User: A phenylalanine on a proline-rich loop marks this site on a Bacteroidota 3-hydroxyacyl-ACP dehydratase.

The target is: MKPEEYSILDLIPQRPPFVMIDRLTSCSEKSASGCLFIRESNVLCHSGCLQESGLMECIAQTAAAYTGYHQLSARKEVARGYIGAVKNLVIHSLPPVNTEICSEITVDNELLGYTIITGKIFLNTSMIAECEMRILLEAQKSA

The starting 69-residue minibinder is: DEELRRLADALIRLAFSSVAAAESQGRKTDFTPEKNRRLAERFAKQAKGKSPKEIGELLRQFVRENFIR

Folding the sequences together gives this model.
Amino acid sequence: MKPEEYSILDLIPQRPPFVMIDRLTSCSEKSASGCLFIRESNVLCHSGCLQESGLMECIAQTAAAYTGYHQLSARKEVARGYIGAVKNLVIHSLPPVNTEICSEITVDNELLGYTIITGKIFLNTSMIAECEMRILLEAQKSA
Amino acid sequence: DEELRRLADALIRLAFSSVAAAESQGRKTDFTPEKNRRLAERFAKQAKGKSPKEIGELLRQFVRENFIR
């Protein structure tokens, strides 16, 4: 089943109004991409822009969707993930409402109990934010 | 109440994100587990039933007043 054919709510544990990714647009063994249309009603918008926490949630929820996609493909339950650390955060600009941003994550390392990713946010073709994130997963048994 | 639990969890998660952003900009922060749980429960009670815009304003206020120096 292609990444974009899943409802995002099947791939991530977050629920409205705290969903910061509309769909998973691509997903490979070590990477994933998603998108978000920034509505004026988005809970993390202020002064006409999605705020820093919204950008970071978009990256984190893209990583959650990556994990959820692979867990569902392996016929496992979707596990909860937690942000354990953020490093090297750079935010160049905040995207305005009524635009669409794209997120990209790359899995840099998978260690016992956590995953290290590089996340980037693009507005059109311009990268507006990037960071390294460490994501902690709840323990999970394979079927 | 499941809505209250989801709202409380959302405050903790979004406070963490905001704290990380503030620290990257050189701001000092105050973000501890004991404080987080108490404030998240208060936030959830105030946020229940409000519009997304009102919830967002309340989130920003709580984070600014309690976690960012």
């Amino acid at each position: 089943m292609k990444p974009e054919e899943y409802s995002i709510l099947d791939l991530i544990p977050q629920r409205p109004p705290f969903v910061m990714i509309d769909r998973l647009t691509s997903c490979s063994e070590k990477s994933a991409s998603g998108c978000l249309f920034i509505r004026e009603s988005n809970v993390l918008c202020h002064s006409g822009c999605l705020q820093e926490s919204g950008l970071m949630e978009c990256i984190a929820q893209t990583a959650a969707a990556y994990t959820g996609y692979h867990q569902l493909s392996a016929r496992k339950e979707v596990a909860r993930g937690y942000i354990g650390a953020v490093k090297n955060l750079v935010i160049h600009s905040l995207p305005p409402v009524n635009t669409e941003i794209c997120s990209e994550i790359t899995v840099d390392n998978e260690l016992l109990g956590y995953t290290i990713i590089t996340g980037k946010i693009f507005l059109n073709t311009s990268m507006i934010a990037e960071c390294e994130m460490r994501i902690l997963l709840e323990a999970q048994k394979s079927a | 109440d499941e809505e209250l639990r989801r709202l409380a969890d959302a405050l903790i998660r979004l406070a963490f994100s905001s704290v990380a952003a503030a620290e990257s900009q050189g701001r000092k922060t105050d973000f501890t587990p004991e404080k987080n749980r108490r404030l998240a429960e208060r936030f959830a009670k105030q946020a229940k039933g409000k519009s997304p815009k009102e919830i967002g304003e309340l989130l920003r206020q709580f984070v600014r007043e309690n976690f960012i120096r």

Reply: All structures and outcomes here are computed from models of the interface, not measured.

User: Binder Leu14, in the first helix, rests against target Phe18, Leu44 and Glu57. Is leucine 14 to valine favourable or unfavourable for binding?

Reply: Strongly favourable in the prediction, and this candidate becomes the running best. Valine only grazes target Leu44 and Ser53, so a smaller side chain may let the helix settle more comfortably.

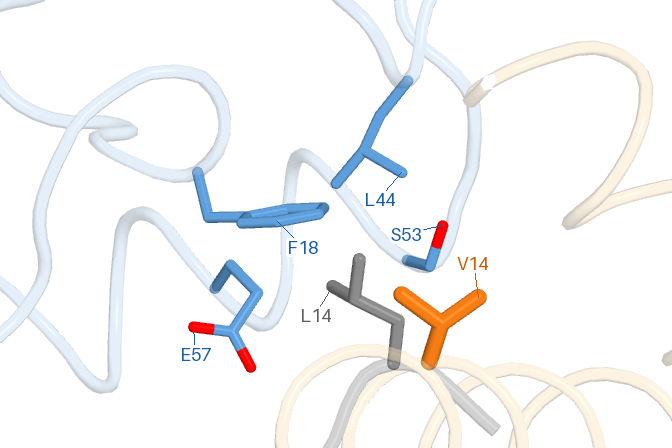
Leucine 14 (gray) to valine (orange), with target Phe18, Leu44, Ser53 and Glu57 in blue. Here and below, any dashes link polar atoms that lie close in one sampled model; the discussion ignores those that don't recur across predictions.

User: Binder Ala21 meets target Glu52, while Leu59, in the binder's third helix, brushes target Phe18, Val43 and Leu44. What do alanine 21 to lysine and leucine 59 to methionine do to binding?

Reply: They weaken predicted binding. Lysine forms a salt bridge with target Glu52 and methionine meets Phe18. Lysine also reaches target Leu89, which binder Ser24 loses, perhaps through crowding, but neither replacement can be blamed alone.

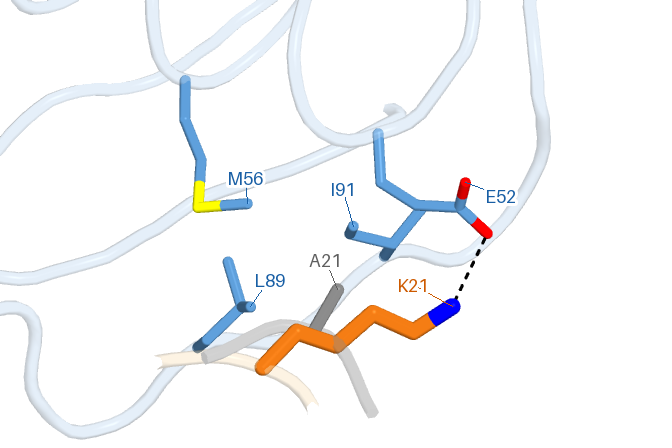
Alanine 21 to lysine, near target Glu52 and Leu89.

User: Binder Ala10 lies against target Phe18. How does alanine 10 to glycine affect binding strength?

Reply: Computed binding strength decreases. Glycine scarcely reaches the ring, and binder Arg13 loses its salt bridge to target Glu57, so the cost may be indirect.

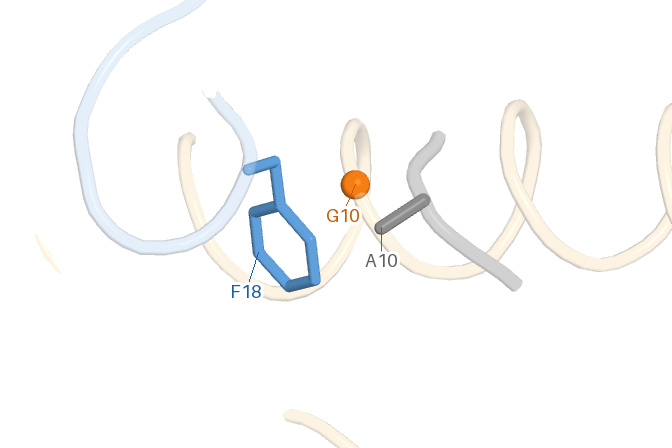
Alanine 10 to glycine, beside target Phe18.

User: Binder Ser17 touches Ser53 and Met56 on a target helix. Does the serine 17 to glutamate candidate gain or lose affinity?

Reply: It gains predicted affinity and becomes the running best. Glutamate keeps both contacts and adds target Glu57 and Ile83. Its reach and polar tip may suit this spot, despite the like charge on Glu57.

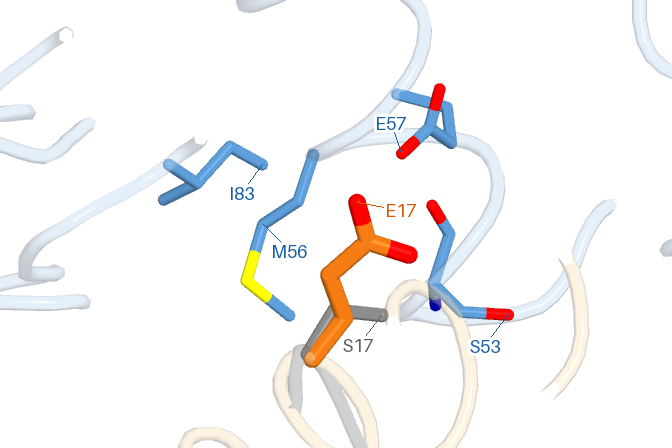
Serine 17 to glutamate, among target Ser53, Met56, Glu57 and Ile83.

User: Binder Glu17 has those contacts, and binder Arg60 hydrogen-bonds to target His46 and the Cys45 backbone. Are glutamate 17 to arginine and arginine 60 to lysine together favourable or unfavourable?

Reply: Strongly unfavourable, as modelled. The new arginine pairs with target Glu57 and bonds to the Gly84 backbone, but lysine moves to target Glu40, Asn42 and Val43, and the binder shifts. Losing the His46 anchor may contribute, though the two effects cannot be separated.

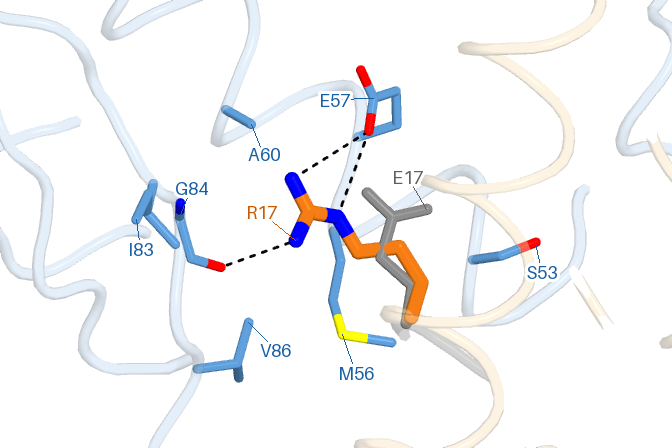
Glutamate 17 to arginine, near target Ser53, Met56, Glu57 and Gly84.

User: Binder Ala10 still meets target Phe18. With binder Glu17 present, what does alanine 10 to glycine do?

Reply: Nothing notable; predicted binding holds steady, and alanine stays. The ring contact fades again, but binder Arg13 keeps its salt bridge this time, which may explain the tolerance.

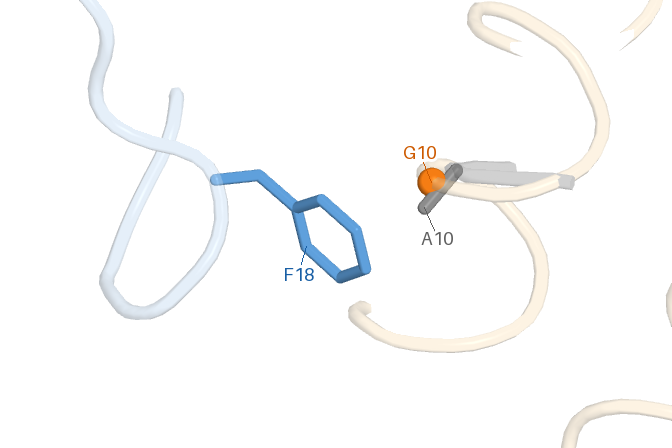
Alanine 10 to glycine, next to target Phe18.

User: Binder Glu17 sits among target Ser53, Met56, Glu57 and Ile83, while binder Asn66 has no stable partner. What is the impact of glutamate 17 to leucine with asparagine 66 to glutamate?

Reply: Predicted binding strength decreases sharply. Leucine touches the same residues and the new glutamate finds no partner, yet binder Leu7, Pro52 and Ile55 lose contacts with target Pro17 or Phe18. Filling the space at position 17 may not suffice, though either replacement could be responsible.

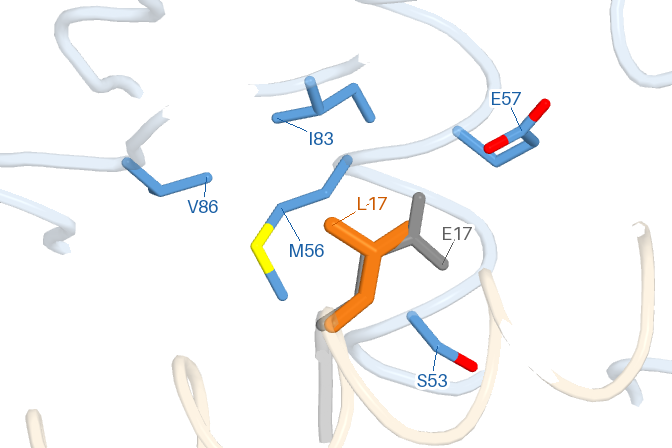
Glutamate 17 to leucine, among target Ser53, Met56, Glu57 and Ile83.

User: Binder Arg6 leans on target Arg15, and binder Glu17 lies by target Glu57. Does a candidate with arginine 6 to alanine and glutamate 17 to lysine gain or lose affinity?

Reply: It loses computed affinity. Alanine only skims target Phe18. Lysine pairs with target Glu57 while binder Arg13 loses that bridge, suggesting competition for one carboxylate, although lysine's effect is not isolated.

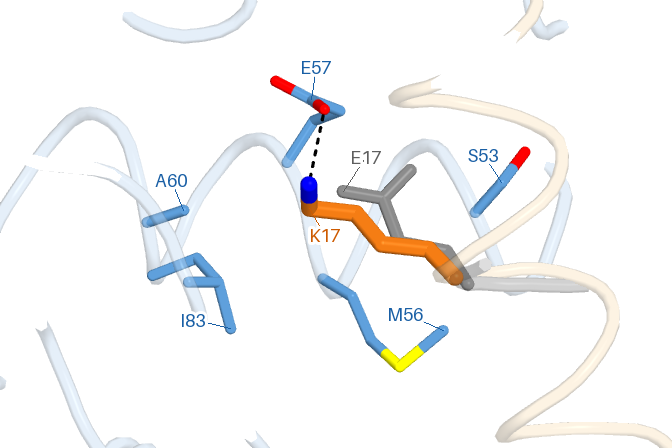
Glutamate 17 to lysine, near target Ser53, Met56 and Glu57.

User: Binder Arg13 bridges to target Glu57 and hydrogen-bonds to the Gly81 backbone. Is arginine 13 to aspartate favourable or unfavourable?

Reply: Unfavourable in the model. Aspartate pairs with target Arg80 but puts negative charge near Glu57, probably turning an attraction into repulsion.

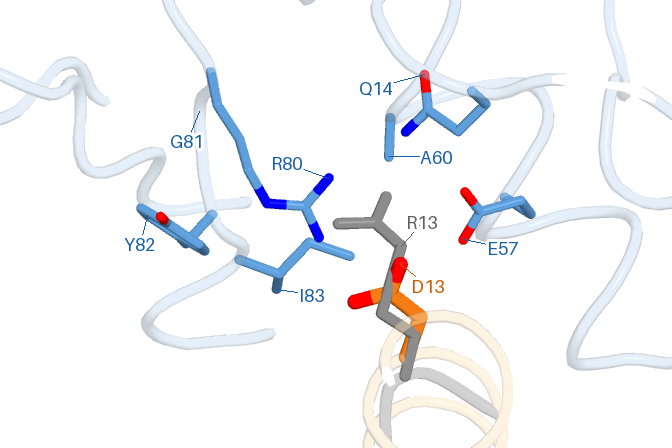
Arginine 13 to aspartate, near target Glu57, Arg80 and Gly81.

User: Binder Arg6 rests on target Arg15. What does arginine 6 to glutamine do to binding?

Reply: Binding is expected to hold steady, and arginine stays. Glutamine merely brushes target Arg15, Pro16 and Phe18, so the original contact seems to add little.

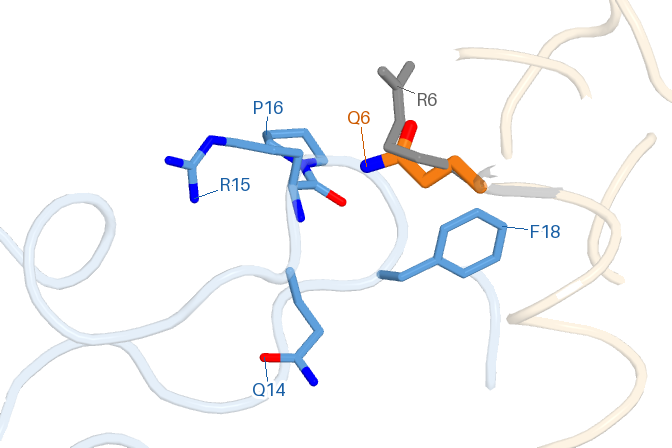
Arginine 6 to glutamine, beside target Arg15, Pro16 and Phe18.

User: Binder Arg13 holds target Glu57 and Gly81, and binder Ile55 touches target Phe18 and Val43. How do arginine 13 to tryptophan and isoleucine 55 to leucine affect binding strength?

Reply: Predicted strength falls steeply. The binder cannot be placed reliably, so its contacts are unknown. A bulky ring in place of a salt bridge is a plausible cause, but leucine may contribute.

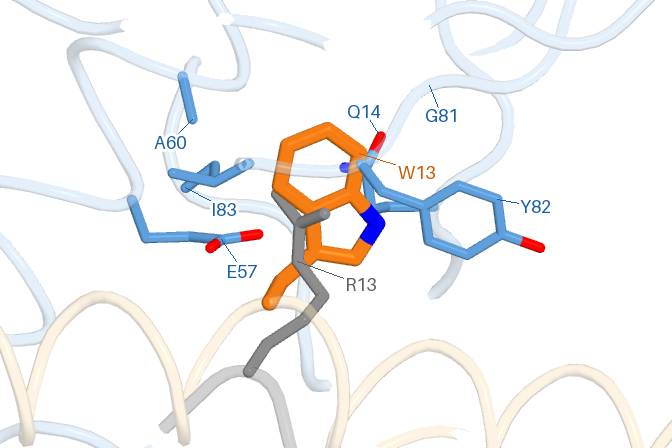
Arginine 13 to tryptophan, with target Glu57, Gly81 and Tyr82.

User: Starting from the same bonds to target Glu57 and Gly81, does arginine 13 to tyrosine gain or lose affinity?

Reply: It loses modelled affinity. Tyrosine only grazes target Glu57, Gly81 and Tyr82, and binder Arg60 loses its bond to target Cys45. As with aspartate, the missing positive charge probably matters.

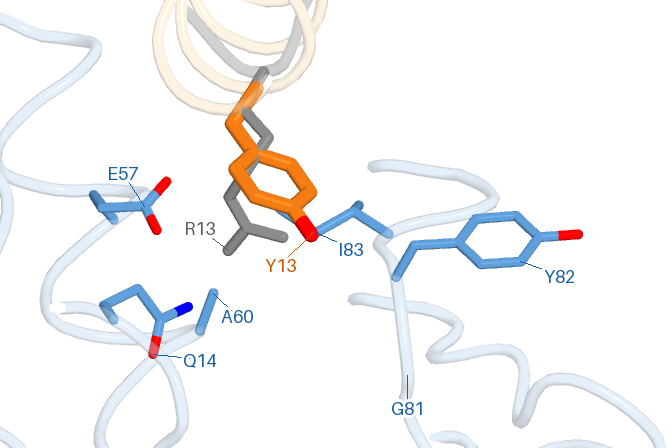
Arginine 13 to tyrosine, near target Glu57, Gly81 and Tyr82.

User: Binder Ala10 contacts target Phe18, while binder Leu11 makes no lasting target contact. Is alanine 10 to glycine with leucine 11 to phenylalanine favourable or unfavourable?

Reply: Favourable by prediction, and both enter the running best. Each new residue lightly touches target Phe18, which gains binder Val14 as a partner and loses Leu7 and Ile55. Binder Arg13 settles against target Gln14 and Glu57, so the benefit may come from repacking.

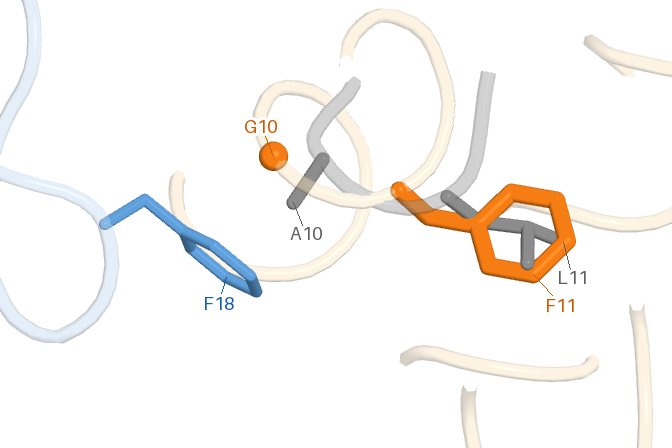
Alanine 10 to glycine and leucine 11 to phenylalanine, around target Phe18.

User: Binder Arg6 lies against the similarly charged target Arg15. What does arginine 6 to glutamate do to binding?

Reply: Nothing notable is predicted, so arginine remains. Glutamate keeps that contact and pairs with target Arg80, but a salt bridge that is probably exposed to water may be worth little.

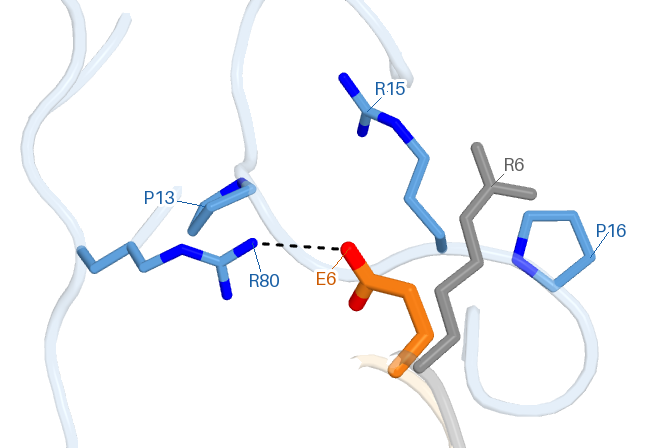
Arginine 6 to glutamate, near target Arg15 and Arg80.

User: Binder Ile55 now rests on target Val43. What is the impact of isoleucine 55 to valine?

Reply: Computed binding strength is unaffected, and isoleucine stays. Valine keeps the contact, suggesting the extra carbon is dispensable.

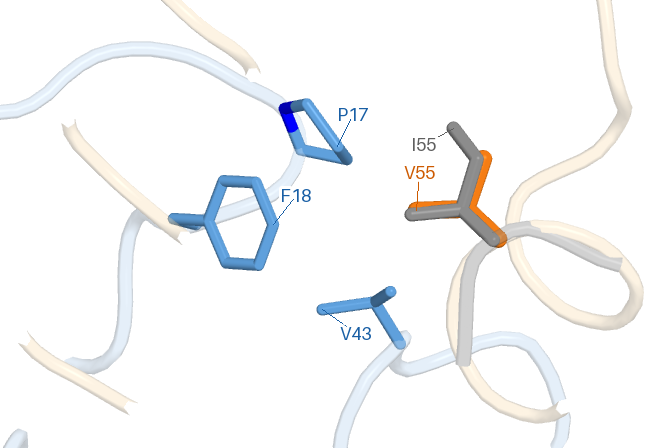
Isoleucine 55 to valine, near target Pro17, Phe18 and Val43.

User: Binder Arg60 lies against target His46 and hydrogen-bonds to it. Does the arginine 60 to glycine candidate gain or lose affinity?

Reply: It loses a great deal of predicted affinity. Glycine just skims target Ser53, and the binder shifts. Arginine likely anchors the third helix, which glycine may also make more flexible.

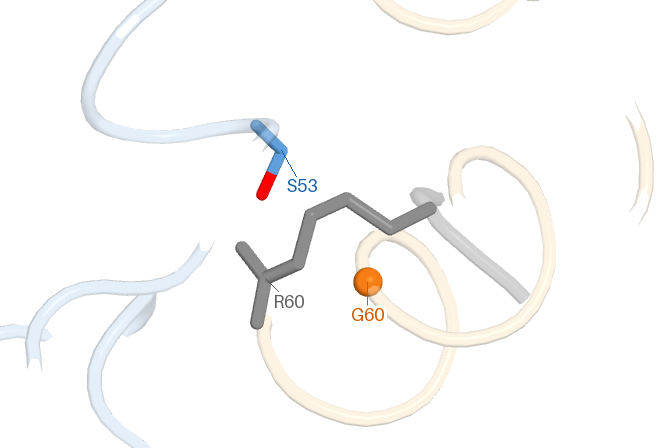
Arginine 60 to glycine near target Ser53, with the old binder overlaid on the new pose.

User: Binder Gln25 hydrogen-bonds to target Glu52. Is glutamine 25 to alanine favourable or unfavourable?

Reply: Neither; it looks neutral in the model, and glutamine stays. The bond disappears, but binder Ser24 gains one to the target's Leu89 backbone, perhaps compensating.

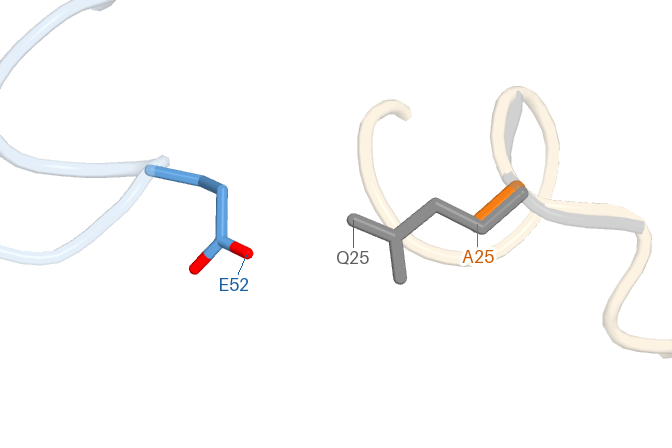
Glutamine 25 to alanine, beside target Glu52.

User: Binder Gly10 hardly reaches target Phe18. What does glycine 10 to alanine do to binding?

Reply: Predicted binding holds steady, so glycine stays, although alanine restores the ring contact. Since either residue serves here, binder Phe11 probably accounts for the earlier paired gain.

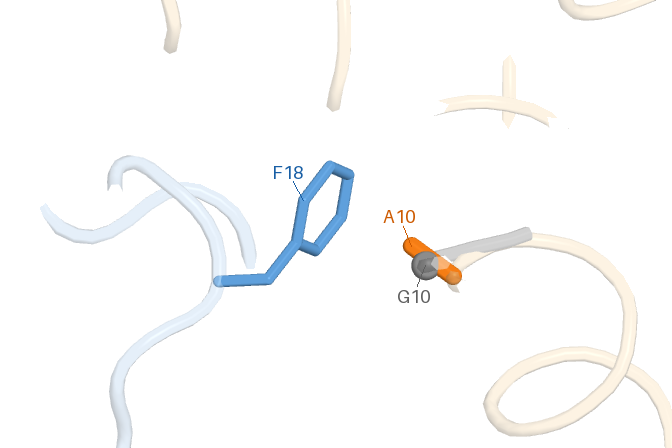
Glycine 10 to alanine, beside target Phe18.

User: Binder Gln25 still bonds to target Glu52. How does glutamine 25 to lysine affect binding strength?

Reply: Modelled strength is unaffected, and glutamine remains. Lysine makes a salt bridge with target Glu52, but alanine does about as well, so this pairing seems to matter little.

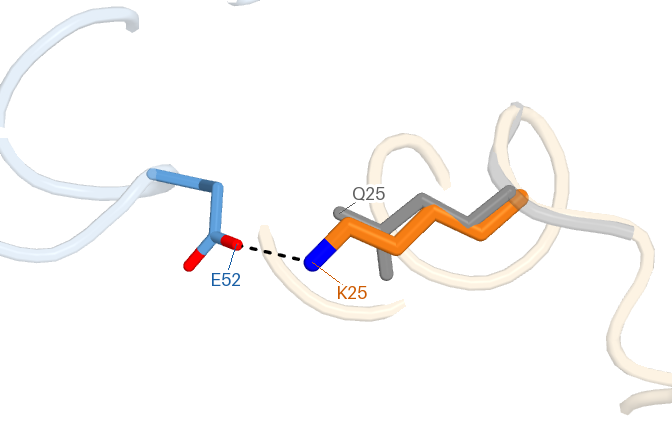
Glutamine 25 to lysine, beside target Glu52.

User: Which candidate ranks highest, and what does this target want?

Reply: The best combines leucine 14 to valine, serine 17 to glutamate, alanine 10 to glycine and leucine 11 to phenylalanine. It is predicted to bind far better than the start, with a confidently modelled interface.

Its sequence is: DEELRRLADGFIRVAFESVAAAESQGRKTDFTPEKNRRLAERFAKQAKGKSPKEIGELLRQFVRENFIR

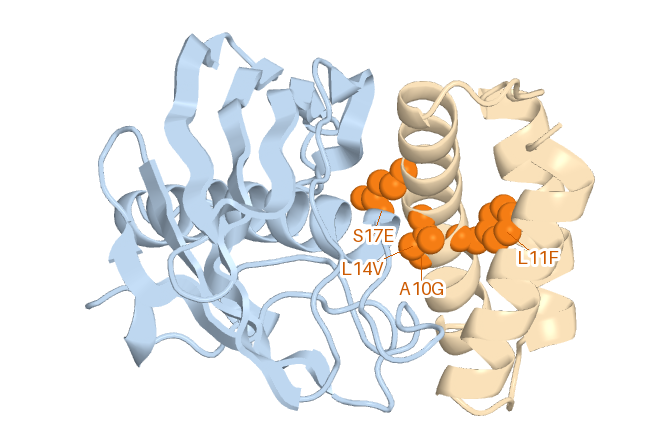
The final complex, with the target pale blue, the binder pale orange and the replaced side chains as orange spheres.

The predictions favour two arginine anchors on the binder: Arg13 against target Glu57, and Arg60 against target His46. Near target Phe18 and Leu44, they prefer compact valine to leucine at binder position 14, and apparently phenylalanine at 11. At position 17 they favour glutamate, reaching across target Ser53, Met56, Glu57 and Ile83. Binder positions 6 and 25 tolerate varied side chains, 55 accepts valine, and 10 takes alanine or glycine once Glu17 is present.

They disfavour acidic or aromatic residues at 13 and the loss of arginine at 60. Candidates with arginine, lysine or leucine at 17 also fare worse, though each carries a second replacement. A new salt bridge alone is no reason to expect tighter binding, especially if an existing anchor is lost.